Substitutions in a Minibinder for a MazZ Domain-Containing Protein

The surface covered by this binder is a greasy groove between target helices, rimmed with charged side chains. It belongs to the dATP/dGTP diphosphohydrolase MazZ domain-containing protein, and the binder is a 79-residue helical minibinder. All structures here are computed models, and whether each change helps, hurts or does nothing was likewise judged by computation, not by experiment.

Target sequence: MKQEFYDLAKKIADWHTVTFKDADKAGQLLKLDEEFDEWRAETADPEKQITELADCFIVAAALWFRFEAAIGMFTCKAIVKHCADADGELYDAIQKKMTINFNRSWKKQANGSYHH

Starting design: MKKVSIEEIKSLLREALENPDKDNFRKLGKAFDNNSDRPVAISRRILYFAAEFFSEDDEEFKKDLKAFLKELLEILERA

Computed backbone of the complex, before any changes:
Amino acid sequence: MKQEFYDLAKKIADWHTVTFKDADKAGQLLKLDEEFDEWRAETADPEKQITELADCFIVAAALWFRFEAAIGMFTCKAIVKHCADADGELYDAIQKKMTINFNRSWKKQANGSYHH
Amino acid sequence: MKKVSIEEIKSLLREALENPDKDNFRKLGKAFDNNSDRPVAISRRILYFAAEFFSEDDEEFKKDLKAFLKELLEILERA
């Protein structure tokens, strides 16, 4: 797996730790299964399929680096391998989703200190 | 009522660890789909994914898959 995907997965897990303090491994595993079901239900639209796999990668990244689960490592690597001919599109899809997530977290902190 | 027992799943996991191939991963996925016990991990979907992308020539993939299967077997052994 290319280094840029390793770095991205670590960054996702750091974000997940700060954003979802009460999340646990069992809940994240259920979420991964849900995201795979959404991917399997997707039509033959390649862009939508990559978008669903990007969601799977984000969930699996937290399993890998926050919850130290081998399934998270395997899932991230398997997704990148599956998209080998379109890994640029996969990376861009993950980055787009994470840009929204990072901005949302930053906005909440700015609003949360409204009184001070 | 369960259709596939945890002991059957453990047996299939040991077989897949010894003989990693597409058929063994599909058997595992199907076994997890037919087990209603709460402790059985959601990894059933990832096992179908592993079967889809399995290649005998990819030693890194096999190593990572074995690490995942060992972790799952350890969880079930404690149950």
């Amino acid at each position: 797996m290319k280094q840029e995907f390793y770095d991205l997965a670590k960054k996702i897990a750091d974000w997940h730790t700060v954003t979802f303090k009460d999340a646990d491994k069992a809940g994240q595993l259920l979420k991964l299964d849900e995201e795979f079901d959404e991917w399997r239900a997707e039509t033959a639209d390649p862009e939508k399929q990559i978008t669903e796999l990007a969601d799977c990668f984000i969930v699996a990244a937290a399993l890998w680096f926050r919850f130290e689960a081998a399934i998270g490592m395997f899932t991230c690597k398997a997704i990148v391998k599956h998209c080998a001919d379109a890994d640029g599109e996969l990376y861009d899809a993950i980055q787009k989703k994470m840009t929204i997530n990072f901005n949302r977290s930053w906005k909440k902190q700015a609003n949360g200190s409204y009184h001070h | 009522m369960k259709k596939v027992s945890i002991e059957e799943i453990k047996s299939l996991l040991r077989e897949a660890l010894e003989n990693p191939d597409k058929d063994n991963f599909r058997k595992l996925g199907k076994a997890f789909d037919n087990n209603s016990d709460r402790p059985v991990a959601i990894s059933r979907r990832i096992l179908y994914f592993a079967a889809e992308f399995f290649s005998e020539d990819d030693e890194e993939f096999k190593k990572d898959l074995k690490a995942f299967l060992k972790e799952l077997l350890e969880i079930l052994e404690r149950a």

On the target, F36, I71, F74 and A78 form much of the greasy floor. D33 and D37 supply negative charge on one side, while K77 and K81 supply positive charge on another. The binder lays two helices here. From helix 3, I46, F49, A50 and F53 face the floor, and R45 pairs with target D33 and D37 but also lies near target R40, a like charge. From helix 4, F61, L65 and F68 add greasy contacts, E60 and D64 pair with target K77, and E71 reaches target A69 and A70. D58, in the loop between these helices, pairs with target K81. Each design below is compared with the running best, which at first is the starting design.

1. F53I. Binder residue 53 lies on helix 3, where the phenylalanine rests against target H82. The substitution exchanges a flat aromatic ring for a smaller, branched aliphatic chain. It is computed to be favorable, and I53 enters the running best. The isoleucine keeps H82 and also meets target A78, while binder S43 gains contact with target L32. A likely reason is that a compact greasy side chain suits the small alanine beside the histidine.

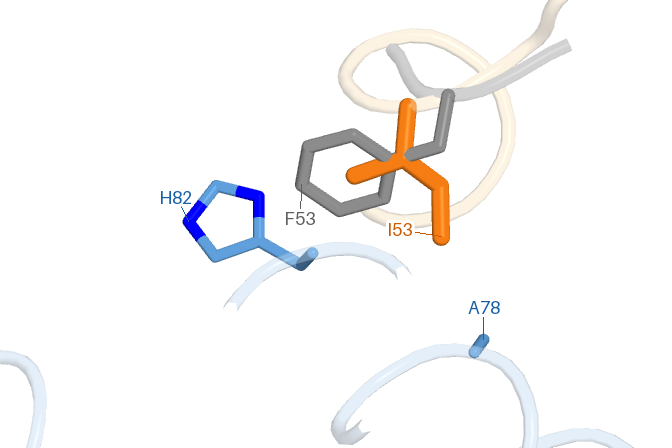
F53I on binder helix 3, with the old side chain in gray, the new one in orange and target residues A78 and H82 in blue. Throughout, dashed lines are the polar contacts of just the one model drawn; the text goes by what most predictions agree on, which may be fewer bonds.

2. E52W. Next to residue 53 on helix 3, E52 makes only marginal contact with target W39. Tryptophan replaces its negative charge with a large aromatic group. Predicted affinity falls sharply, and the running best keeps E52. The model no longer places the binder with confidence, so no new contacts can be read. Perhaps the bulky, uncharged side chain is poorly accommodated here, but the contacts cannot confirm it.

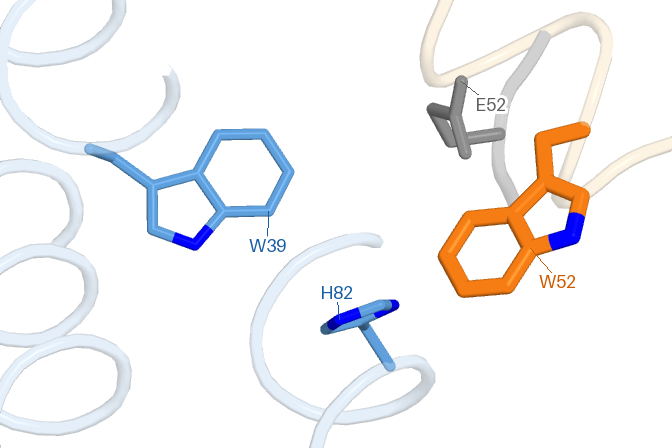
E52W on binder helix 3, shown with target residues W39 and H82.

3. D64E. On helix 4, D64 forms a salt bridge with target K77 and touches target M73. Glutamate has the same charge on a chain one carbon longer. The substitution is computed to be unfavorable, so D64 stays. E64 still pairs with K77 but loses M73. Charge alone therefore does not seem to be enough at this position; the shorter acid probably fits better between the lysine and the methionine.

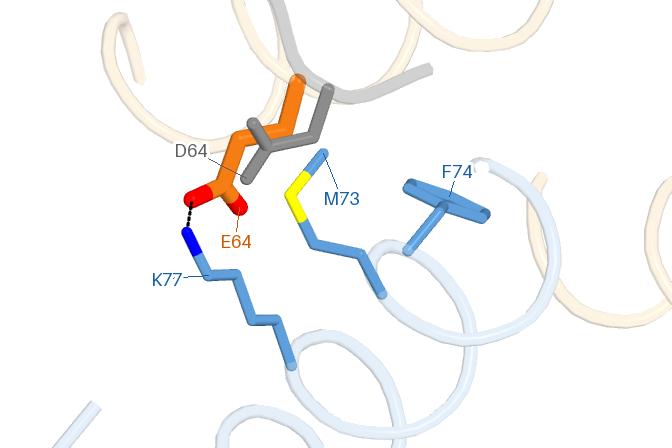
D64E on binder helix 4, shown with target residues M73, F74 and K77.

4. E60D. One turn earlier on helix 4, E60 also pairs with target K77. Here the acid is shortened rather than lengthened. Predicted affinity is about unchanged, and the running best keeps E60. D60 has no lasting contact with the target, presumably because its chain is too short to hold the lysine, while binder A41 gains contact with target A26. Since D64 also pairs with K77, the salt bridge from residue 60 may be partly redundant.

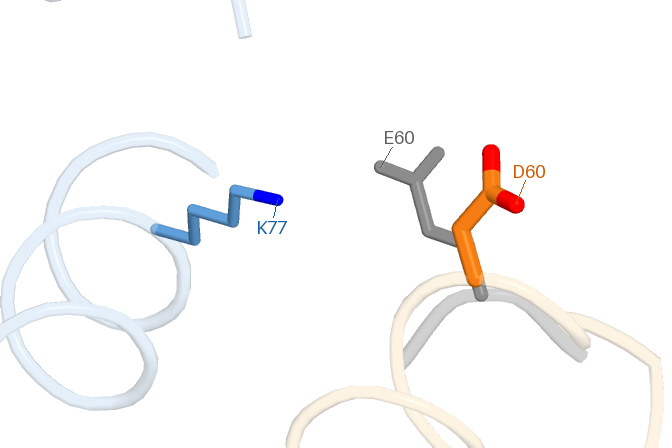
E60D on binder helix 4, shown with target residue K77.

5. F61Y. The aromatic ring of F61, on helix 4, lies against target F74 and the chain of target K81. Tyrosine keeps the ring and adds a hydroxyl group. The computed effect is close to nil, and F61 is retained. Y61 touches the same two residues. Elsewhere, binder E71 gains a salt bridge with target K25 and a hydrogen bond to the backbone of I71, while S43 loses its contact with L32 and its hydrogen bond to D33. The preserved ring probably explains why so little changes.

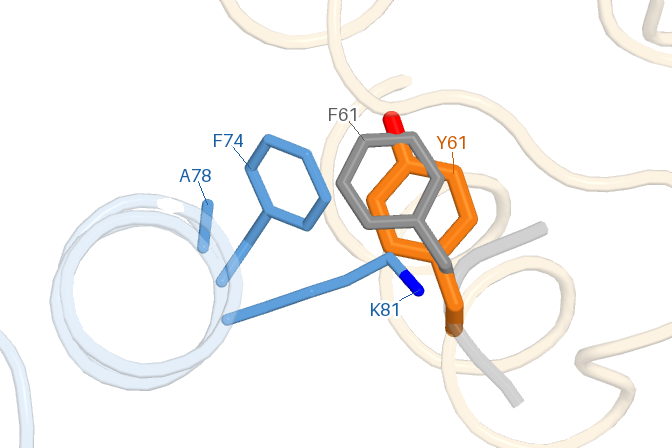
F61Y on binder helix 4, shown with target residues F74, A78 and K81.

6. A50F. A50 sits in the middle of helix 3, its small methyl group against target F74. Phenylalanine offers far more greasy surface. Even so, predicted affinity decreases, and A50 remains in the running best. F50 touches target F74, T75 and A78, but its neighbors shift: I46 gives up F74 for L32, and S43 loses L32. More contact does not mean a better fit, and a large ring may crowd the space between helix and target.

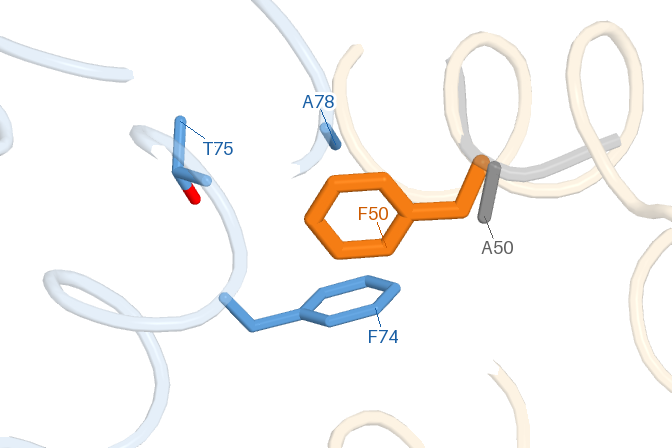
A50F on binder helix 3, shown with target residues F74, T75 and A78.

7. S43N. At the start of helix 3, S43 touches target L32 and D33 and hydrogen-bonds to D33. Asparagine is also polar and uncharged, but larger. The substitution is computed to be roughly neutral, and S43 is kept. N43 still touches L32 and D33 and adds I71, but loses the hydrogen bond to D33; binder E71 gains one to the backbone of I71. These gains and losses may offset one another.

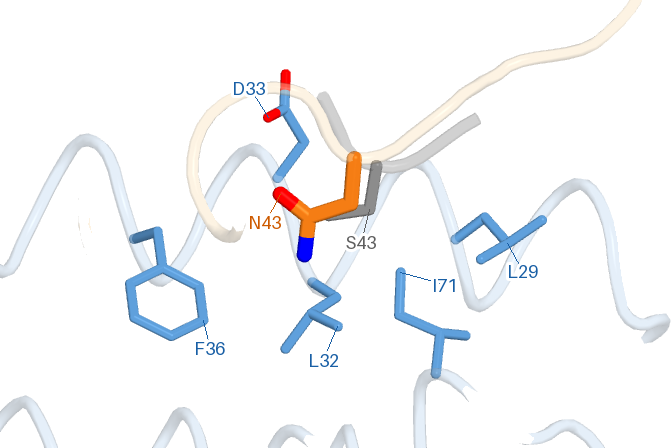
S43N at the start of binder helix 3, shown with target residues L29, L32, D33, F36 and I71.

8. A41G/E71S. This design pairs a loop substitution with one on helix 4. A41 grazes target L29, whereas E71 touches target A69 and A70 and hydrogen-bonds to the backbone of A70. Together the substitutions are computed to be unfavorable, and neither is carried forward. G41 still grazes L29, but S71 keeps only a faint contact with A70, and S43 loses L32. The short serine likely cannot replace glutamate's reach, though the pair does not show how much each change costs.

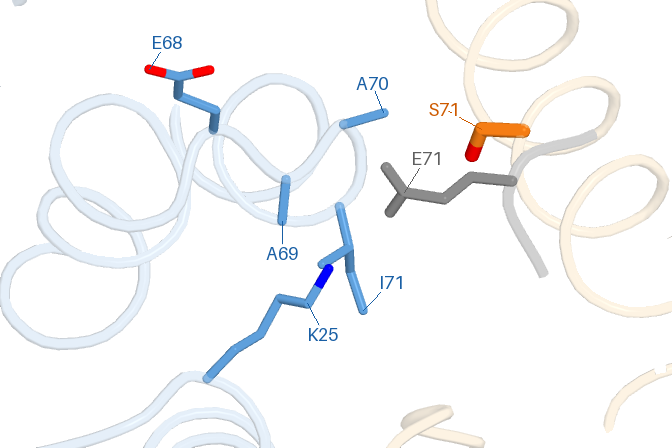
E71S on binder helix 4, shown with target residues K25, E68, A69, A70 and I71.

9. S43I/I46Y. Both residues lie on helix 3. S43 touches target L32 and D33 and hydrogen-bonds to D33; I46 is buried against target F36, I71, F74 and T75. The first substitution trades polar for greasy, and the second trades an aliphatic chain for a larger ring with a hydroxyl. Predicted affinity drops by a large margin, and the running best is unchanged. The binder is not placed confidently, so no new contacts are available. Tyrosine may be too big or too polar for the floor, but the two effects cannot be separated.

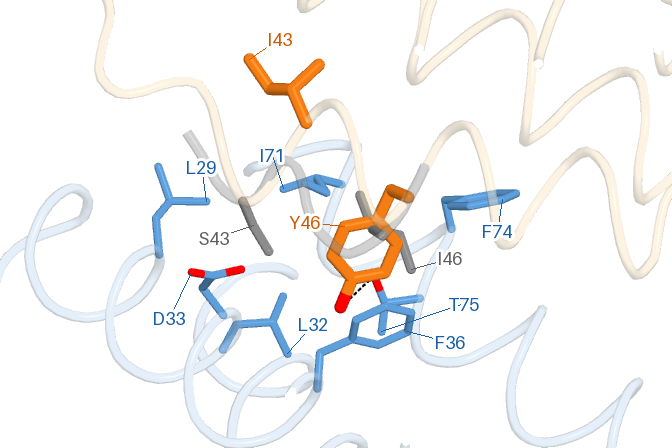
S43I and I46Y on binder helix 3, shown with target residues L29, L32, D33, F36, I71, F74 and T75.

10. A41L. Residue 41 returns, this time alone. In the loop before helix 3, A41 lightly meets target L29, and leucine extends the greasy chain. Predicted affinity stays about the same, so A41 remains. L41 now rests against target A26. Exchanging one small greasy contact for another plausibly accounts for the modest effect.

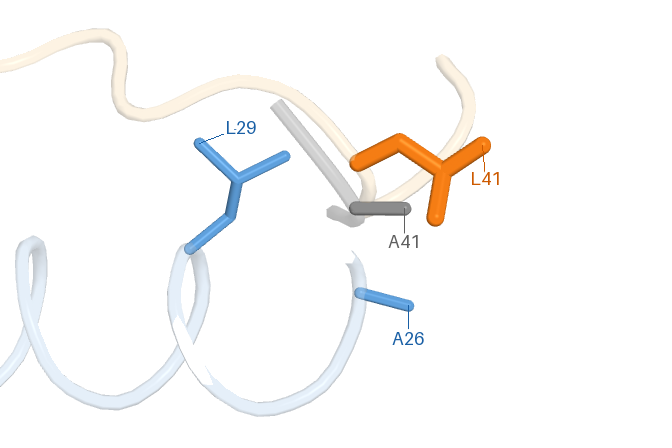
A41L in the binder loop before helix 3, shown with target residues A26 and L29.

11. S43E/I53N/D64L. Three contact positions change at once. S43 touches target L32 and D33, with a hydrogen bond to D33; I53 lies against A78 and H82; D64 touches M73 and pairs with K77. The combination is computed to be strongly unfavorable, and none of it is kept. Again the model gives no dependable placement. The chemistry offers plausible causes: E43 puts a negative charge near D33, N53 is polar against a greasy patch, and L64 cannot pair with K77. Their separate shares are unknown.

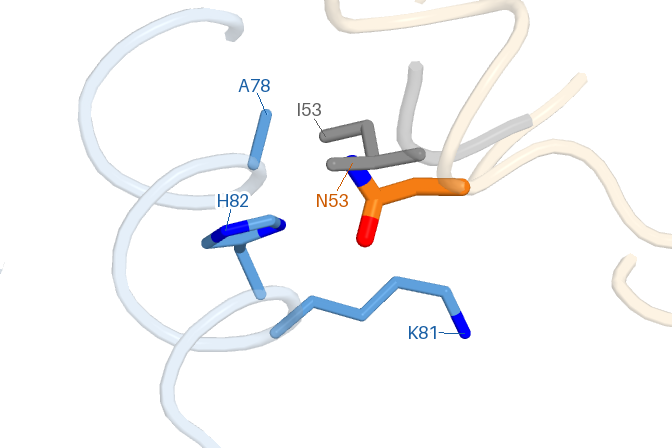
I53N on binder helix 3, shown with target residues A78, K81 and H82.

12. F49L. In the running best, F49 on helix 3 spreads over target F36, W39, L53, A78, I79 and H82. Leucine is greasy too, but smaller and not aromatic. Predicted affinity increases, and L49 joins the running best. Its own contacts shrink to F36, A78 and H82. Binder R44 gains a salt bridge with target D37, and E71 a hydrogen bond to the backbone of I71, while S43 loses L32 and its hydrogen bond to D33. The new salt bridge may help, but the contacts do not clearly explain the gain.

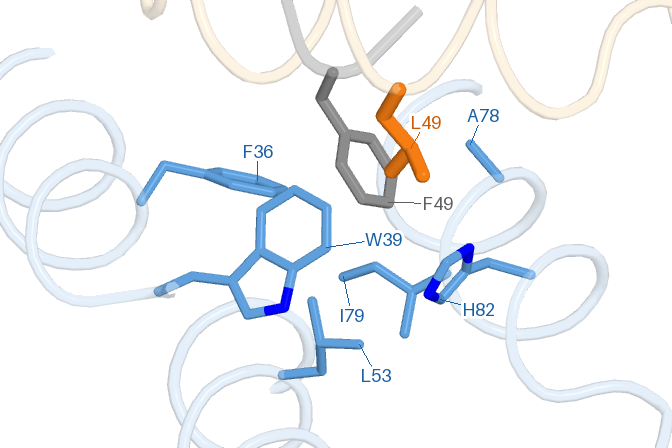
F49L on binder helix 3, shown with target residues F36, W39, L53, A78, I79 and H82.

13. F25L/E56R. F25 is on helix 2 and E56 is in the loop after helix 3; neither has a lasting contact with the target. One substitution shrinks a greasy side chain, and the other reverses a charge. As a pair they are computed to be favorable, and both are carried forward. L25 and R56 do not contact the target either, and the backbone of I53 loses a hydrogen bond to target K81. The contacts leave the improvement unexplained, and nothing assigns it to either change.

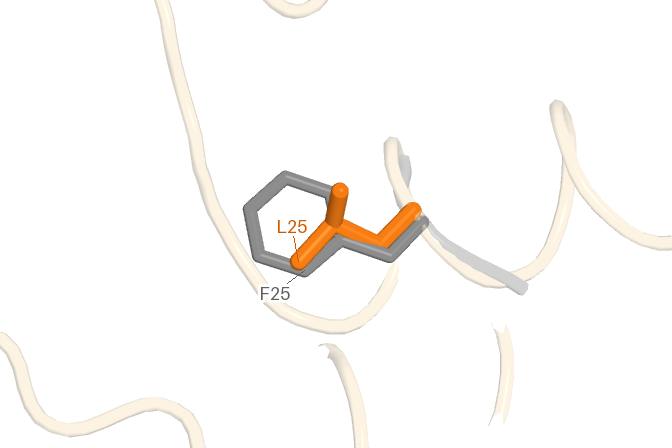
F25L on binder helix 2, with no target residue close enough to be drawn.

14. I42A/R45Q/Y48I. In the running best, I42 in the loop only skims target D33, R45 on helix 3 lies against target F36 and W39, and Y48 on helix 3 has no lasting contact. The triple substitution raises predicted affinity, and all three changes join the running best. A42 touches target L32 and D33, Q45 keeps F36 and hydrogen-bonds to D37, and I48 lightly meets R40. Binder R44 gains a salt bridge with D33, A41 reaches L29, and I46 reaches I71; E71 loses its salt bridge with K25. Removing a positive charge near R40 may help, but the three contributions remain unresolved.

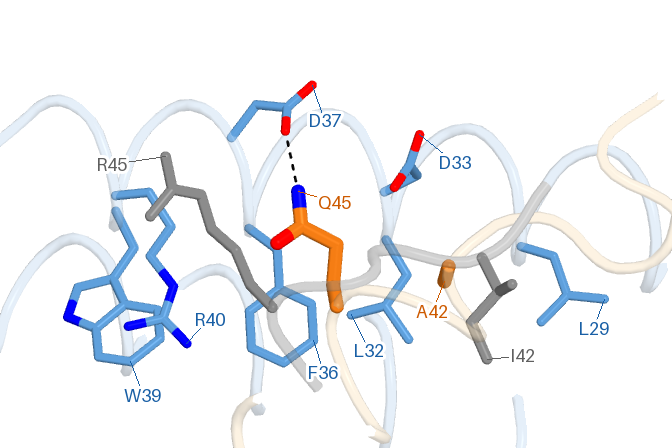
I42A and R45Q in the binder, shown with target residues L29, L32, D33, F36, D37, W39 and R40.

15. R38P/A41I. Both changes fall in the loop before helix 3. R38 just reaches target D33, and A41 now rests against target L29 and L30. The pair is computed to be unfavorable, so R38 and A41 stay. P38 loses touch with the target, and I41 moves to D33, leaving the two leucines; Q45 gains a hydrogen bond to the backbone of D33. A greasy chain beside an acid is a poor exchange for greasy neighbors, though the proline may also be to blame.

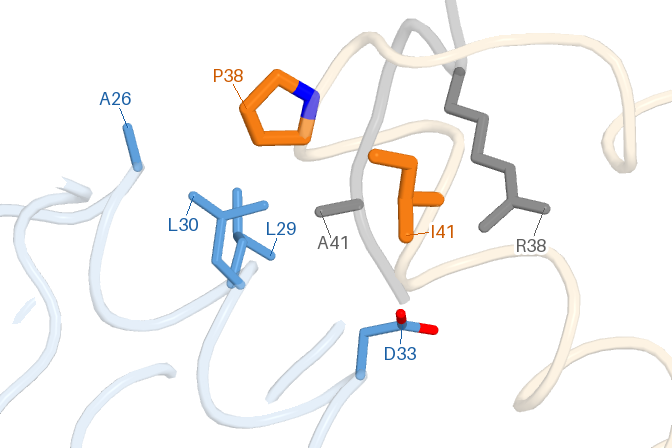
R38P and A41I in the binder loop before helix 3, shown with target residues A26, L29, L30 and D33.

16. S5T/P39G. S5 lies in a loop near the start of the chain and P39 in the loop before helix 3. Neither contacts the target. Predicted affinity decreases, and both original residues are retained. T5 and G39 make no contact either, so the interface offers no explanation. Glycine is more flexible than proline and might loosen the loop, but the substitutions were not tested apart.

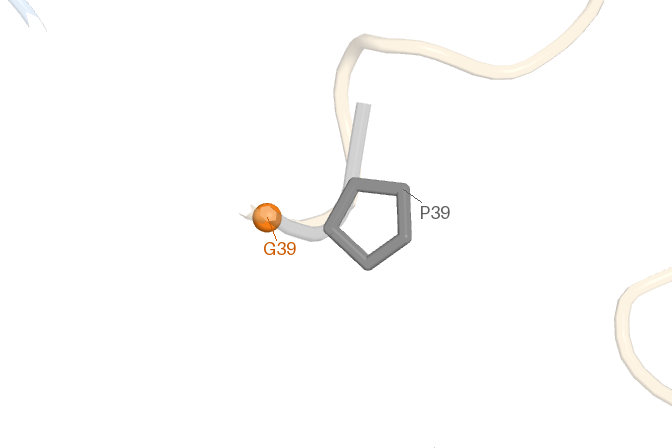
P39G in the binder loop before helix 3, with no target residue close enough to be drawn.

The overall best is the design reached with I42A/R45Q/Y48I, which also carries F53I, F49L and F25L/E56R. Its predicted affinity is far better than that of the starting design, and its modelled interface is confident.

Final design: MKKVSIEEIKSLLREALENPDKDNLRKLGKAFDNNSDRPVAASRQILILAAEIFSRDDEEFKKDLKAFLKELLEILERA

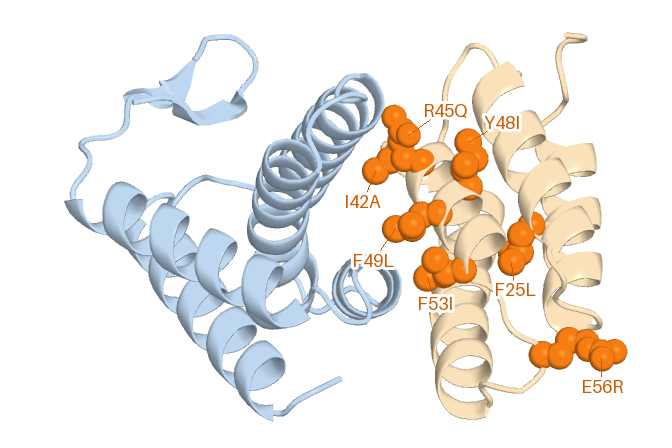
The whole final complex, with the target in pale blue, the binder in pale orange and the side chains that differ from the start as orange spheres.

What does this target want from a binder? The predictions favor a greasy core of moderate size facing target F36, I71, F74 and A78. Binder positions 46, 49, 53, 61, 65 and 68 supply it. Aliphatic side chains are favored over phenylalanine at 49 and 53, while 61 accepts either phenylalanine or tyrosine. Position 50 favors alanine over phenylalanine.

Charge belongs at the rim. Acids suit the side facing target K77 and K81: aspartate is favored over glutamate at 64, whereas 60 tolerates either. Near target D33 and D37, the final model uses R44 for salt bridges and Q45 for a hydrogen bond. Position 43 tolerates serine or asparagine; isoleucine and glutamate appeared there only in combinations that fared badly. At 71, glutamate's reach seems useful, though its replacement was tested only alongside another change.

The predictions advise against tryptophan at 52 and against judging a substitution by contact count alone: A50F gains contacts and is predicted to be worse, while F49L loses them and is predicted to be better. Positions away from the target matter too, as the paired changes at 25 and 56, and at 5 and 39, suggest, but the contacts do not reveal why.